# Reading a nanobody interface on a Clp R domain protein

The nanobody covers a surface of helices and loops on a bacterial Clp R domain-containing protein, where hydrophobic side chains lie beside charged ones. All structures here are computed, and every binding verdict comes from calculation rather than experiment.

Target: MEQRVSLTPDARQAIEAGVQLCHRARLAIFTPEHLLAGALAVLGEGGAPGLPSPGTIEAALEMVHGTSDDPPADEVSFSPGARTVLDSLAVVLTRVGRDSLGARDLALGTIVSGEVTPMFFSALDTTKERLLAALAGGGPA

Starting nanobody: QVQLVESGGGLVQAEGSLRLSCLVSGDTLFVLYMGWYRQAPGKQREFVARITIADNTKYADSVRGRFTISKDNSKKTLYLQMGSLQPEDTAVYYCRLNSLGEYWGQGTQVTVSS

Predicted starting complex, target first:
């Protein structure tokens, strides 16, 4: 049994950042918005033109998903939308012969998936097109 | 078709050590959590240890300081190093993987003699 695509360290960090954003809001469902938020947070480390700040990212998640006062969940689960994004991305990258999946792939794949609510882009004070342009400057996605 | 196969269980003297392994087969790319659980006869299955996609670890209070969870992504293997074993650690140990779905191994018996 052979795994063809592997996650890079920054992809793992991106997913973990999304998990931590769920935990800070005391929510247990990891959505496409959390997936995109985590990837953008990692890609924006050290300052990146055209990417939203960490504060803007967290505020946008709060606007779309709210917060909870419930005791924090021990684990989060992927929403159906997040599963769709991740399954599709893995299939596409495998088909085109990639051997790795990075944080940029997560961001691009999530943006183009159609699974992110349009309100999230507005809350980030940006557009799909502006984010895609900012991410394209770093190479192929 | 993800499969988890545990190994490394057996009979060991009190204060002894064992290392459990869990080999993951199949396509498992987005693994949020991997962990170990155990079930002693007549008891409910209980949490032992967990490691996240970013290598953050969590332990049950009863095993903290004695057990160490780790993983090797290149070998697709999860480990549990168990030290200072006591008869109360006797149980079937199960590997768990939580990704796009939840998967469990068949379990491996650990028996600690006094």
């Amino acid at each position: 049994m052979e795994q063809r695509v592997s996650l890079t360290p920054d992809a793992r960090q991106a997913i973990e950042a999304g998990v931590q954003l769920c935990h800070r809001a005391r929510l247990a469902i990891f959505t496409p918005e959390h997936l995109l938020a985590g990837a953008l947070a990692v890609l924006g480390e050290g300052g990146a033109p055209g990417l939203p700040s960490p504060g803007t990212i967290e505020a946008a998640l709060e606007m779309v998903h709210g917060t909870s006062d419930d005791p924090p969940a021990d684990e989060v689960s992927f929403s159906p939308g997040a599963r769709t994004v991740l399954d599709s991305l893995a299939v596409v990258l495998t088909r085109v012969g990639r051997d790795s999946l990075g944080a940029r792939d997560l961001a691009l794949g999530t943006i183009v998936s159609g699974e992110v609510t349009p309100m999230f882009f507005s809350a980030l004070d940006t557009t799909k097109e502006r984010l895609l342009a900012a991410l394209a400057g770093g190479g192929p996605a | 078709q993800v499969q988890l196969v545990e190994s490394g269980g057996g009979l060991v003297q009190a204060e002894g050590s064992l290392r459990l392994s869990c080999l993951v087969s199949g396509d498992t790319l987005f693994v949020l959590y991997m962990g170990w659980y155990r079930q002693a006869p007549g008891k409910q299955r209980e949490f032992v240890a967990r490691i996240t996609i970013a290598d953050n670890t969590k332990y049950a209070d009863s095993v903290r300081g004695r057990f160490t969870i780790s993983k090797d992504n290149s070998k697709k293997t999860l480990y549990l190093q168990m030290g200072s074993l006591q008869p109360e650690d006797t149980a079937v140990y199960y590997c768990r993987l939580n990704s796009l779905g939840e998967y469990w191994g068949q379990g491996t018996q650990v028996t600690v003699s006094s």

Numbering is sequential along each chain, not by an antibody scheme. Mutations are always in the binder. Each candidate is built on, and compared with, the best so far: the working design.

## 1. Tyr33Lys/Ile53Gly/Leu100Asn

The binder's Tyr33 (CDR1) packs against target Glu75 and hydrogen-bonds to the Val76 backbone. Ile53 (CDR2) contacts target Arg12, Ile15 and Glu16, and Leu100 (CDR3) contacts target Phe78, Arg83 and Leu86.

The candidate is predicted to bind far more weakly, with no reliable placement. Stripping packing from three loops at once probably costs too much.

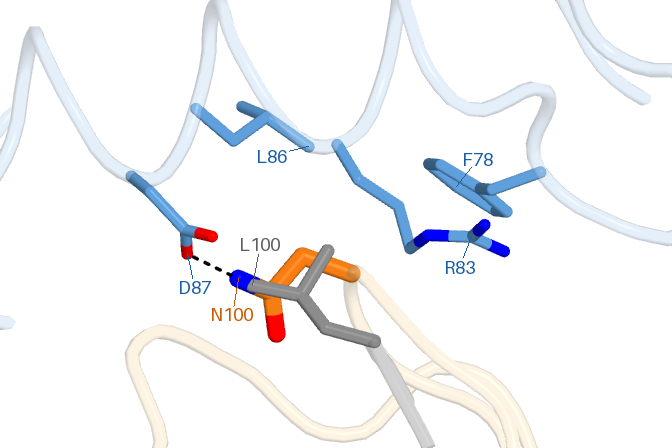
Leu100Asn near target Phe78, Arg83 and Leu86, with the old side chain gray, the new one orange and target residues blue. Throughout, dashed lines are the polar contacts of just the one model drawn; a bond that most other predictions lack is treated as absent in the text.

## 2. Gly26Met/Phe30Arg/Arg50Lys

In CDR1, Gly26 has no steady partner, while Phe30 sits among target Leu7, Phe78, Leu86, Ala90 and Leu101. Arg50 (CDR2) forms salt bridges with target Asp74 and Glu75.

Predicted binding is much weaker. Met26 finds no partner, and Lys50 keeps both bridges. Arg30 pairs with target Asp87 but retains only Leu7 of the hydrophobic pocket, the likeliest source of the loss.

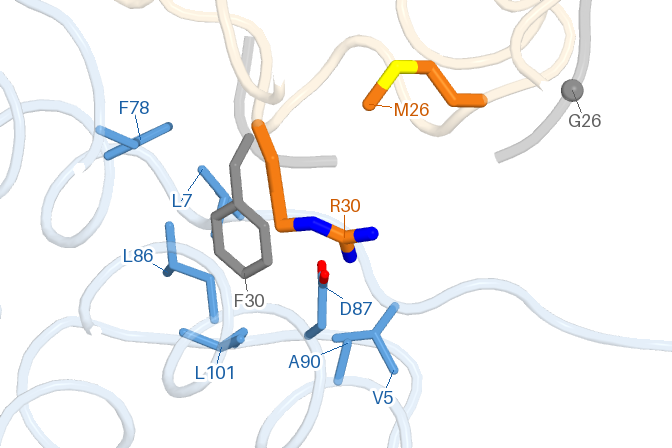
Phe30Arg and Gly26Met with target Leu7, Phe78, Leu86 and Asp87.

## 3. Asn56Arg

Asn56 in CDR2 hydrogen-bonds to target Glu16.

Predicted binding is essentially unchanged. Arginine makes a salt bridge instead, perhaps gaining little because charged groups must shed water to pair.

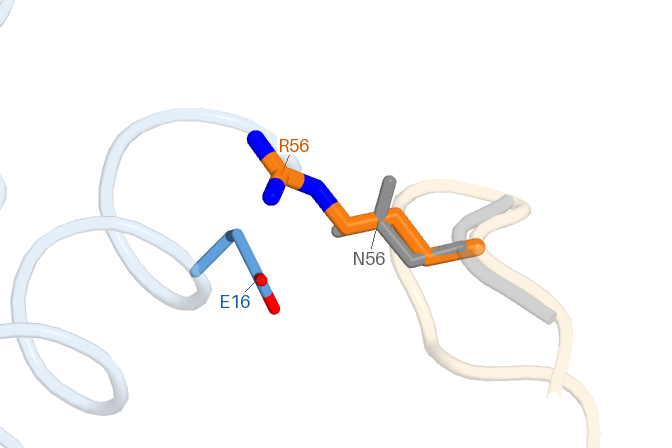
Asn56Arg beside target Glu16.

## 4. Asn98Lys

Asn98 in CDR3 hydrogen-bonds to target Glu75.

This candidate is predicted to bind more tightly and becomes the working design. Lysine forms a salt bridge with Glu75, hydrogen-bonds to the Val76 backbone and Ser77, and packs against Ser77. Its reach and charge apparently let it grip three consecutive target residues.

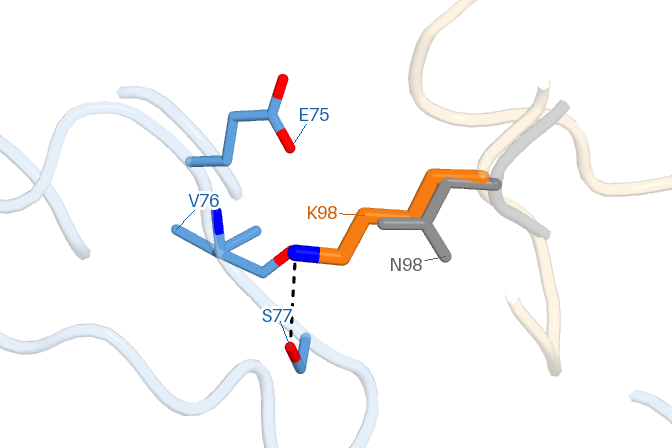
Asn98Lys with target Glu75, Val76 and Ser77.

## 5. Asn56Arg

With Lys98 in place, this mutation again replaces the hydrogen bond from Asn56 to target Glu16.

The prediction hardly moves. The salt bridge returns, again an apparently even trade, so Asn56 stays.

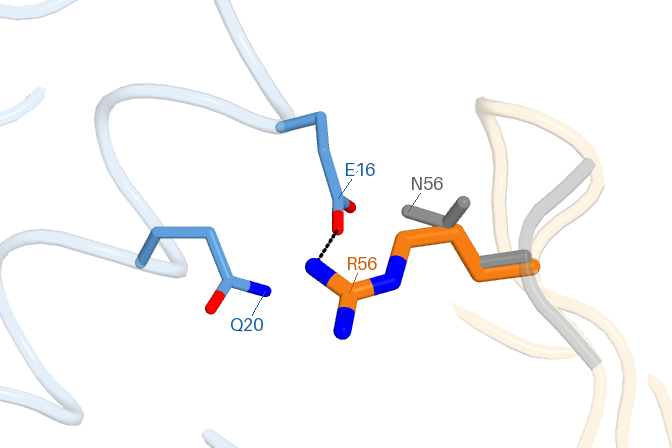
Asn56Arg near target Glu16 and Gln20.

## 6. Leu32Asp

Leu32 in CDR1 rests against target Phe78.

The mutant is predicted to bind far more weakly, and its position is uncertain. Burying a carboxylate against an aromatic face is probably costly.

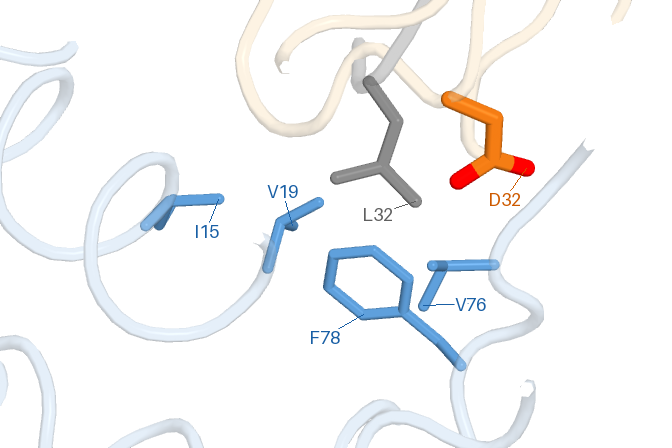
Leu32Asp near target Ile15, Val19, Val76 and Phe78.

## 7. Gly26Phe/Leu32Phe/Tyr33Asn

Gly26 grazes target Met1, Leu32 contacts target Phe78, and Tyr33 holds target Glu75 and Val76.

Much weaker binding is predicted, without a trustworthy docked arrangement. Phe32 may crowd its site, or Asn33 may fall short of the target loop, but their effects cannot be separated.

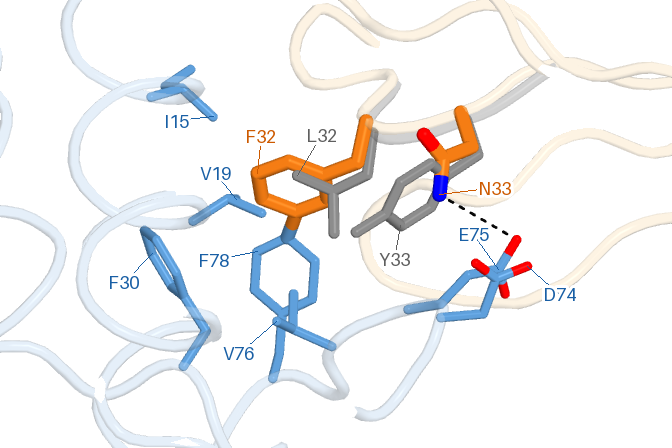
Leu32Phe and Tyr33Asn near target Glu75, Val76 and Phe78.

## 8. Gly26Tyr/Tyr33Lys/Thr52Tyr

Gly26 and Thr52 (CDR2) only brush target Met1 and Glu16, respectively, while Tyr33 lies against target Glu75 and bonds to the Val76 backbone.

This candidate is also predicted to bind far more weakly and has no dependable placement. Losing Tyr33 is a recurring suspect, though the added bulk could contribute.

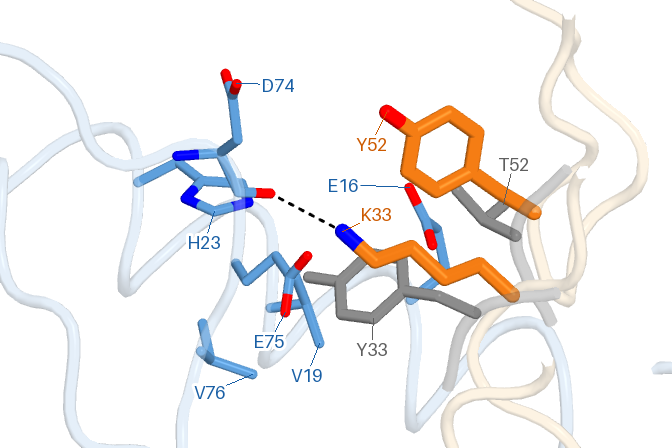
Tyr33Lys and Thr52Tyr near target Glu16, Glu75 and Val76.

## 9. Asp55Gly/Asn56Arg/Leu100Phe

Asp55 (CDR2) has no lasting contact, Asn56 bonds to target Glu16, and Leu100 lies on target Phe78, Arg83 and Leu86.

The combination is predicted to bind more tightly, and all three mutations enter the working design. Gly55 remains free. Arg56 packs and pairs with Glu16, which also gains a hydrogen bond from binder Thr52. Phe100 extends its packing to target Asp87. The broader ring may help, but this candidate alone cannot assign credit.

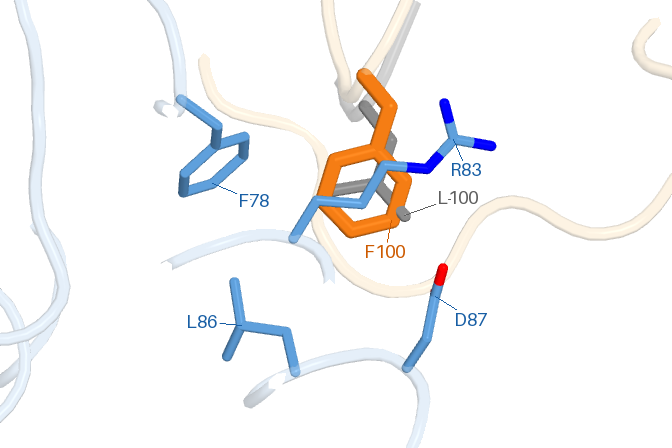
Leu100Phe against target Phe78, Arg83, Leu86 and Asp87.

## 10. Lys58Arg

Lys58 in CDR2 forms a salt bridge with target Asp74.

Predicted binding holds level, and Lys58 stays. Arginine makes the same bridge, so either positive side chain seems to serve.

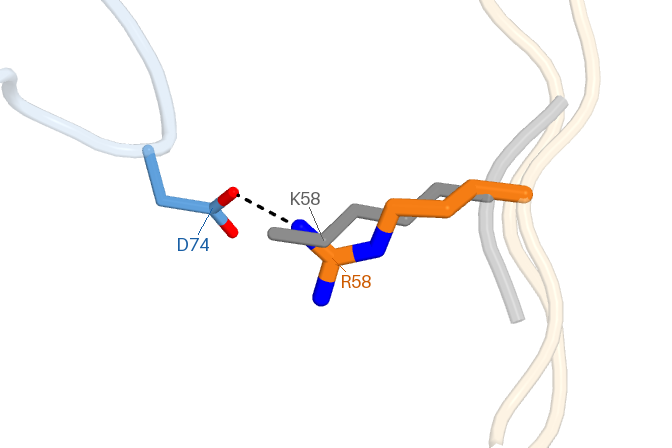
Lys58Arg beside target Asp74.

## 11. Ala54Asp

Ala54 in CDR2 touches target Glu16.

No real change in binding is predicted, and alanine is retained. Aspartate contacts target Arg12, Gln13 and Glu16, and binder Arg56 reaches target Gln20. Meanwhile, the framework's Asn73 and like-charged Lys71 lose contact with Arg12. Gains and losses may cancel.

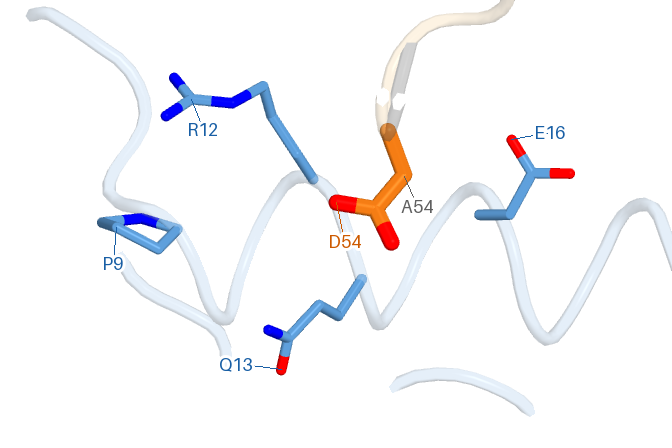
Ala54Asp near target Arg12, Gln13 and Glu16.

## 12. Ile53Leu

Ile53 packs along a target helix at Arg12, Ile15 and Glu16.

The isomer is predicted to bind more weakly. Leucine gains target Leu7 but loses Glu16, and the framework again leaves Arg12. Isoleucine's branching nearer the backbone probably fits this helix better.

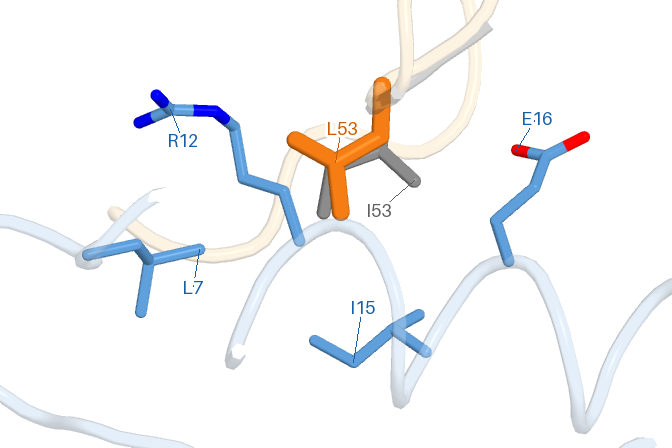
Ile53Leu with target Leu7, Arg12, Ile15 and Glu16.

## 13. Phe100Leu

Phe100 covers target Phe78, Arg83, Leu86 and Asp87.

Reverting it weakens predicted binding. Leucine keeps Phe78 and Arg83, adding a backbone hydrogen bond to the latter, but loses the other two. Binder Asp27 also nears the like-charged target Glu2. This isolated change suggests that the ring contributes to candidate 9's gain, probably through fuller packing.

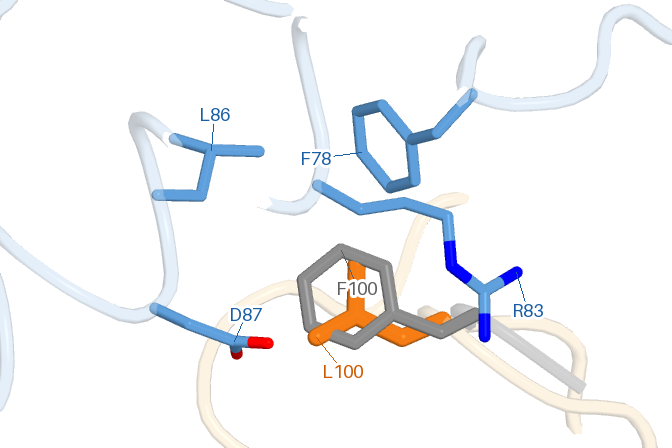
Phe100Leu beside target Phe78, Arg83, Leu86 and Asp87.

## 14. Thr52Ser/Lys98Leu/Phe100Leu

Thr52 bonds to target Glu16, Lys98 grips target Glu75 through Ser77, and Phe100 covers the patch around target Phe78.

The candidate is predicted to bind much more weakly. Ser52 loses its partner, Leu98 only skims Glu75 and Val76, and binder Arg50 releases target Asp74. Leu100 touches all four of the ring's partners here, so lost polar bonds probably add to the cost.

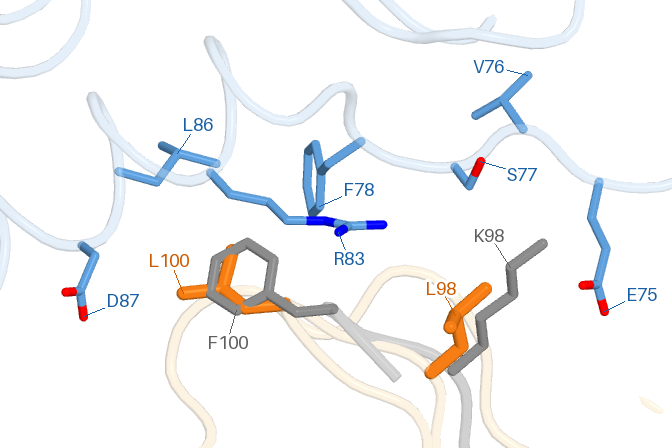
Phe100Leu and Lys98Leu with target Glu75, Ser77, Phe78 and Arg83.

## 15. Phe30Thr/Tyr33Arg/Thr52Arg

Phe30 fills the hydrophobic pocket, Tyr33 engages target Glu75 and Val76, and Thr52 bonds to target Glu16.

Predicted binding falls steeply. Thr30 reaches only target Phe78 and Leu86, and Arg33 trades the Val76 backbone bond for one to Asp74. Arg52 pairs with Glu16 and bonds to target His23, which seemingly cannot offset the losses in CDR1.

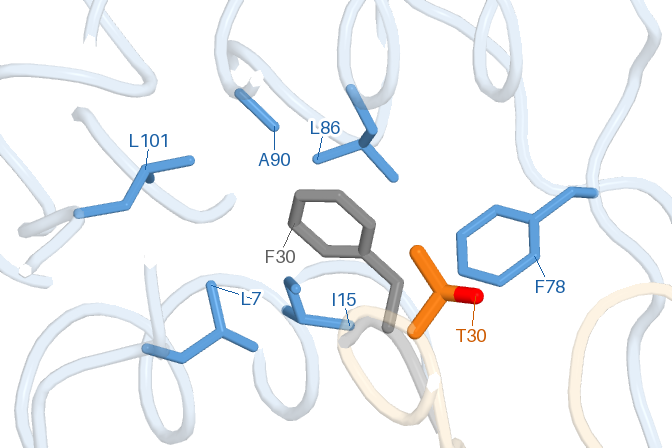
Phe30Thr among target Leu7, Phe78, Leu86, Ala90 and Leu101.

## 16. Leu29Met/Tyr33Phe/Ser99His

Leu29 (CDR1) lies along target Val5, Ser6 and Leu7. Tyr33 packs on target Glu75 and bonds to Val76, while Ser99 (CDR3) grazes target Phe78.

This set is predicted to bind far more weakly. Met29 exchanges Ser6 for Ala90, and His99 remains marginal. Phe33 keeps the packing but loses the hydrogen bond, and binder Arg50 loses both salt bridges. The tyrosine hydroxyl may organize this region, although no single mutation tests that.

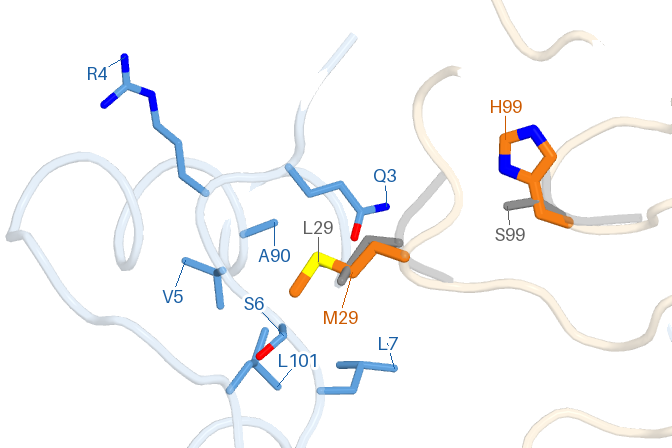
Leu29Met and Ser99His with target Val5, Ser6, Leu7 and Ala90.

## What this target favors

The best design is candidate 9, carrying Asp55Gly/Asn56Arg/Asn98Lys/Leu100Phe. It has a confidently modelled interface and is predicted to bind far more tightly than the starting nanobody.

Final nanobody: QVQLVESGGGLVQAEGSLRLSCLVSGDTLFVLYMGWYRQAPGKQREFVARITIAGRTKYADSVRGRFTISKDNSKKTLYLQMGSLQPEDTAVYYCRLKSFGEYWGQGTQVTVSS

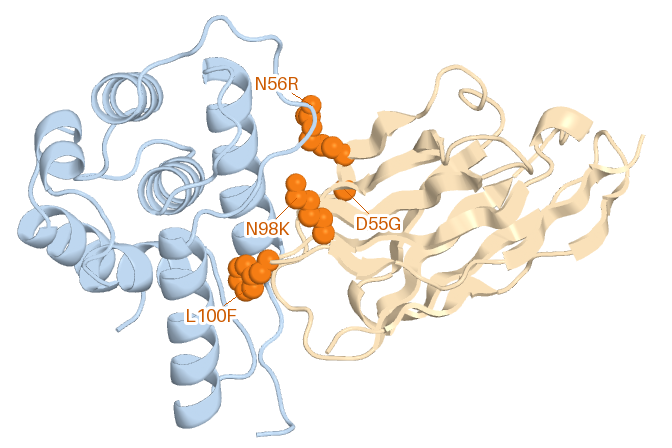
The final complex, with the target pale blue, the binder pale orange and side chains differing from the start as orange spheres.

The predictions favor well-fitted hydrophobic side chains at the center. Binder Phe30, Leu32 and Phe100 surround target Phe78, Leu29 follows target Val5 through Leu7, and Ile53 suits the helix at target Ile15.

Around the target's acidic Asp74 and Glu75, they favor positive charges and hydrogen-bond donors: binder Lys98, supported by Arg50, Arg96, Tyr33 and either lysine or arginine at 58. Binder positions 54 and 56 tolerate the substitutions tried.

The predictions argue against charged or small polar residues at the hydrophobic positions, and against leucine at 53 or 100. They also counsel keeping Tyr33, though it is only ever replaced alongside other mutations.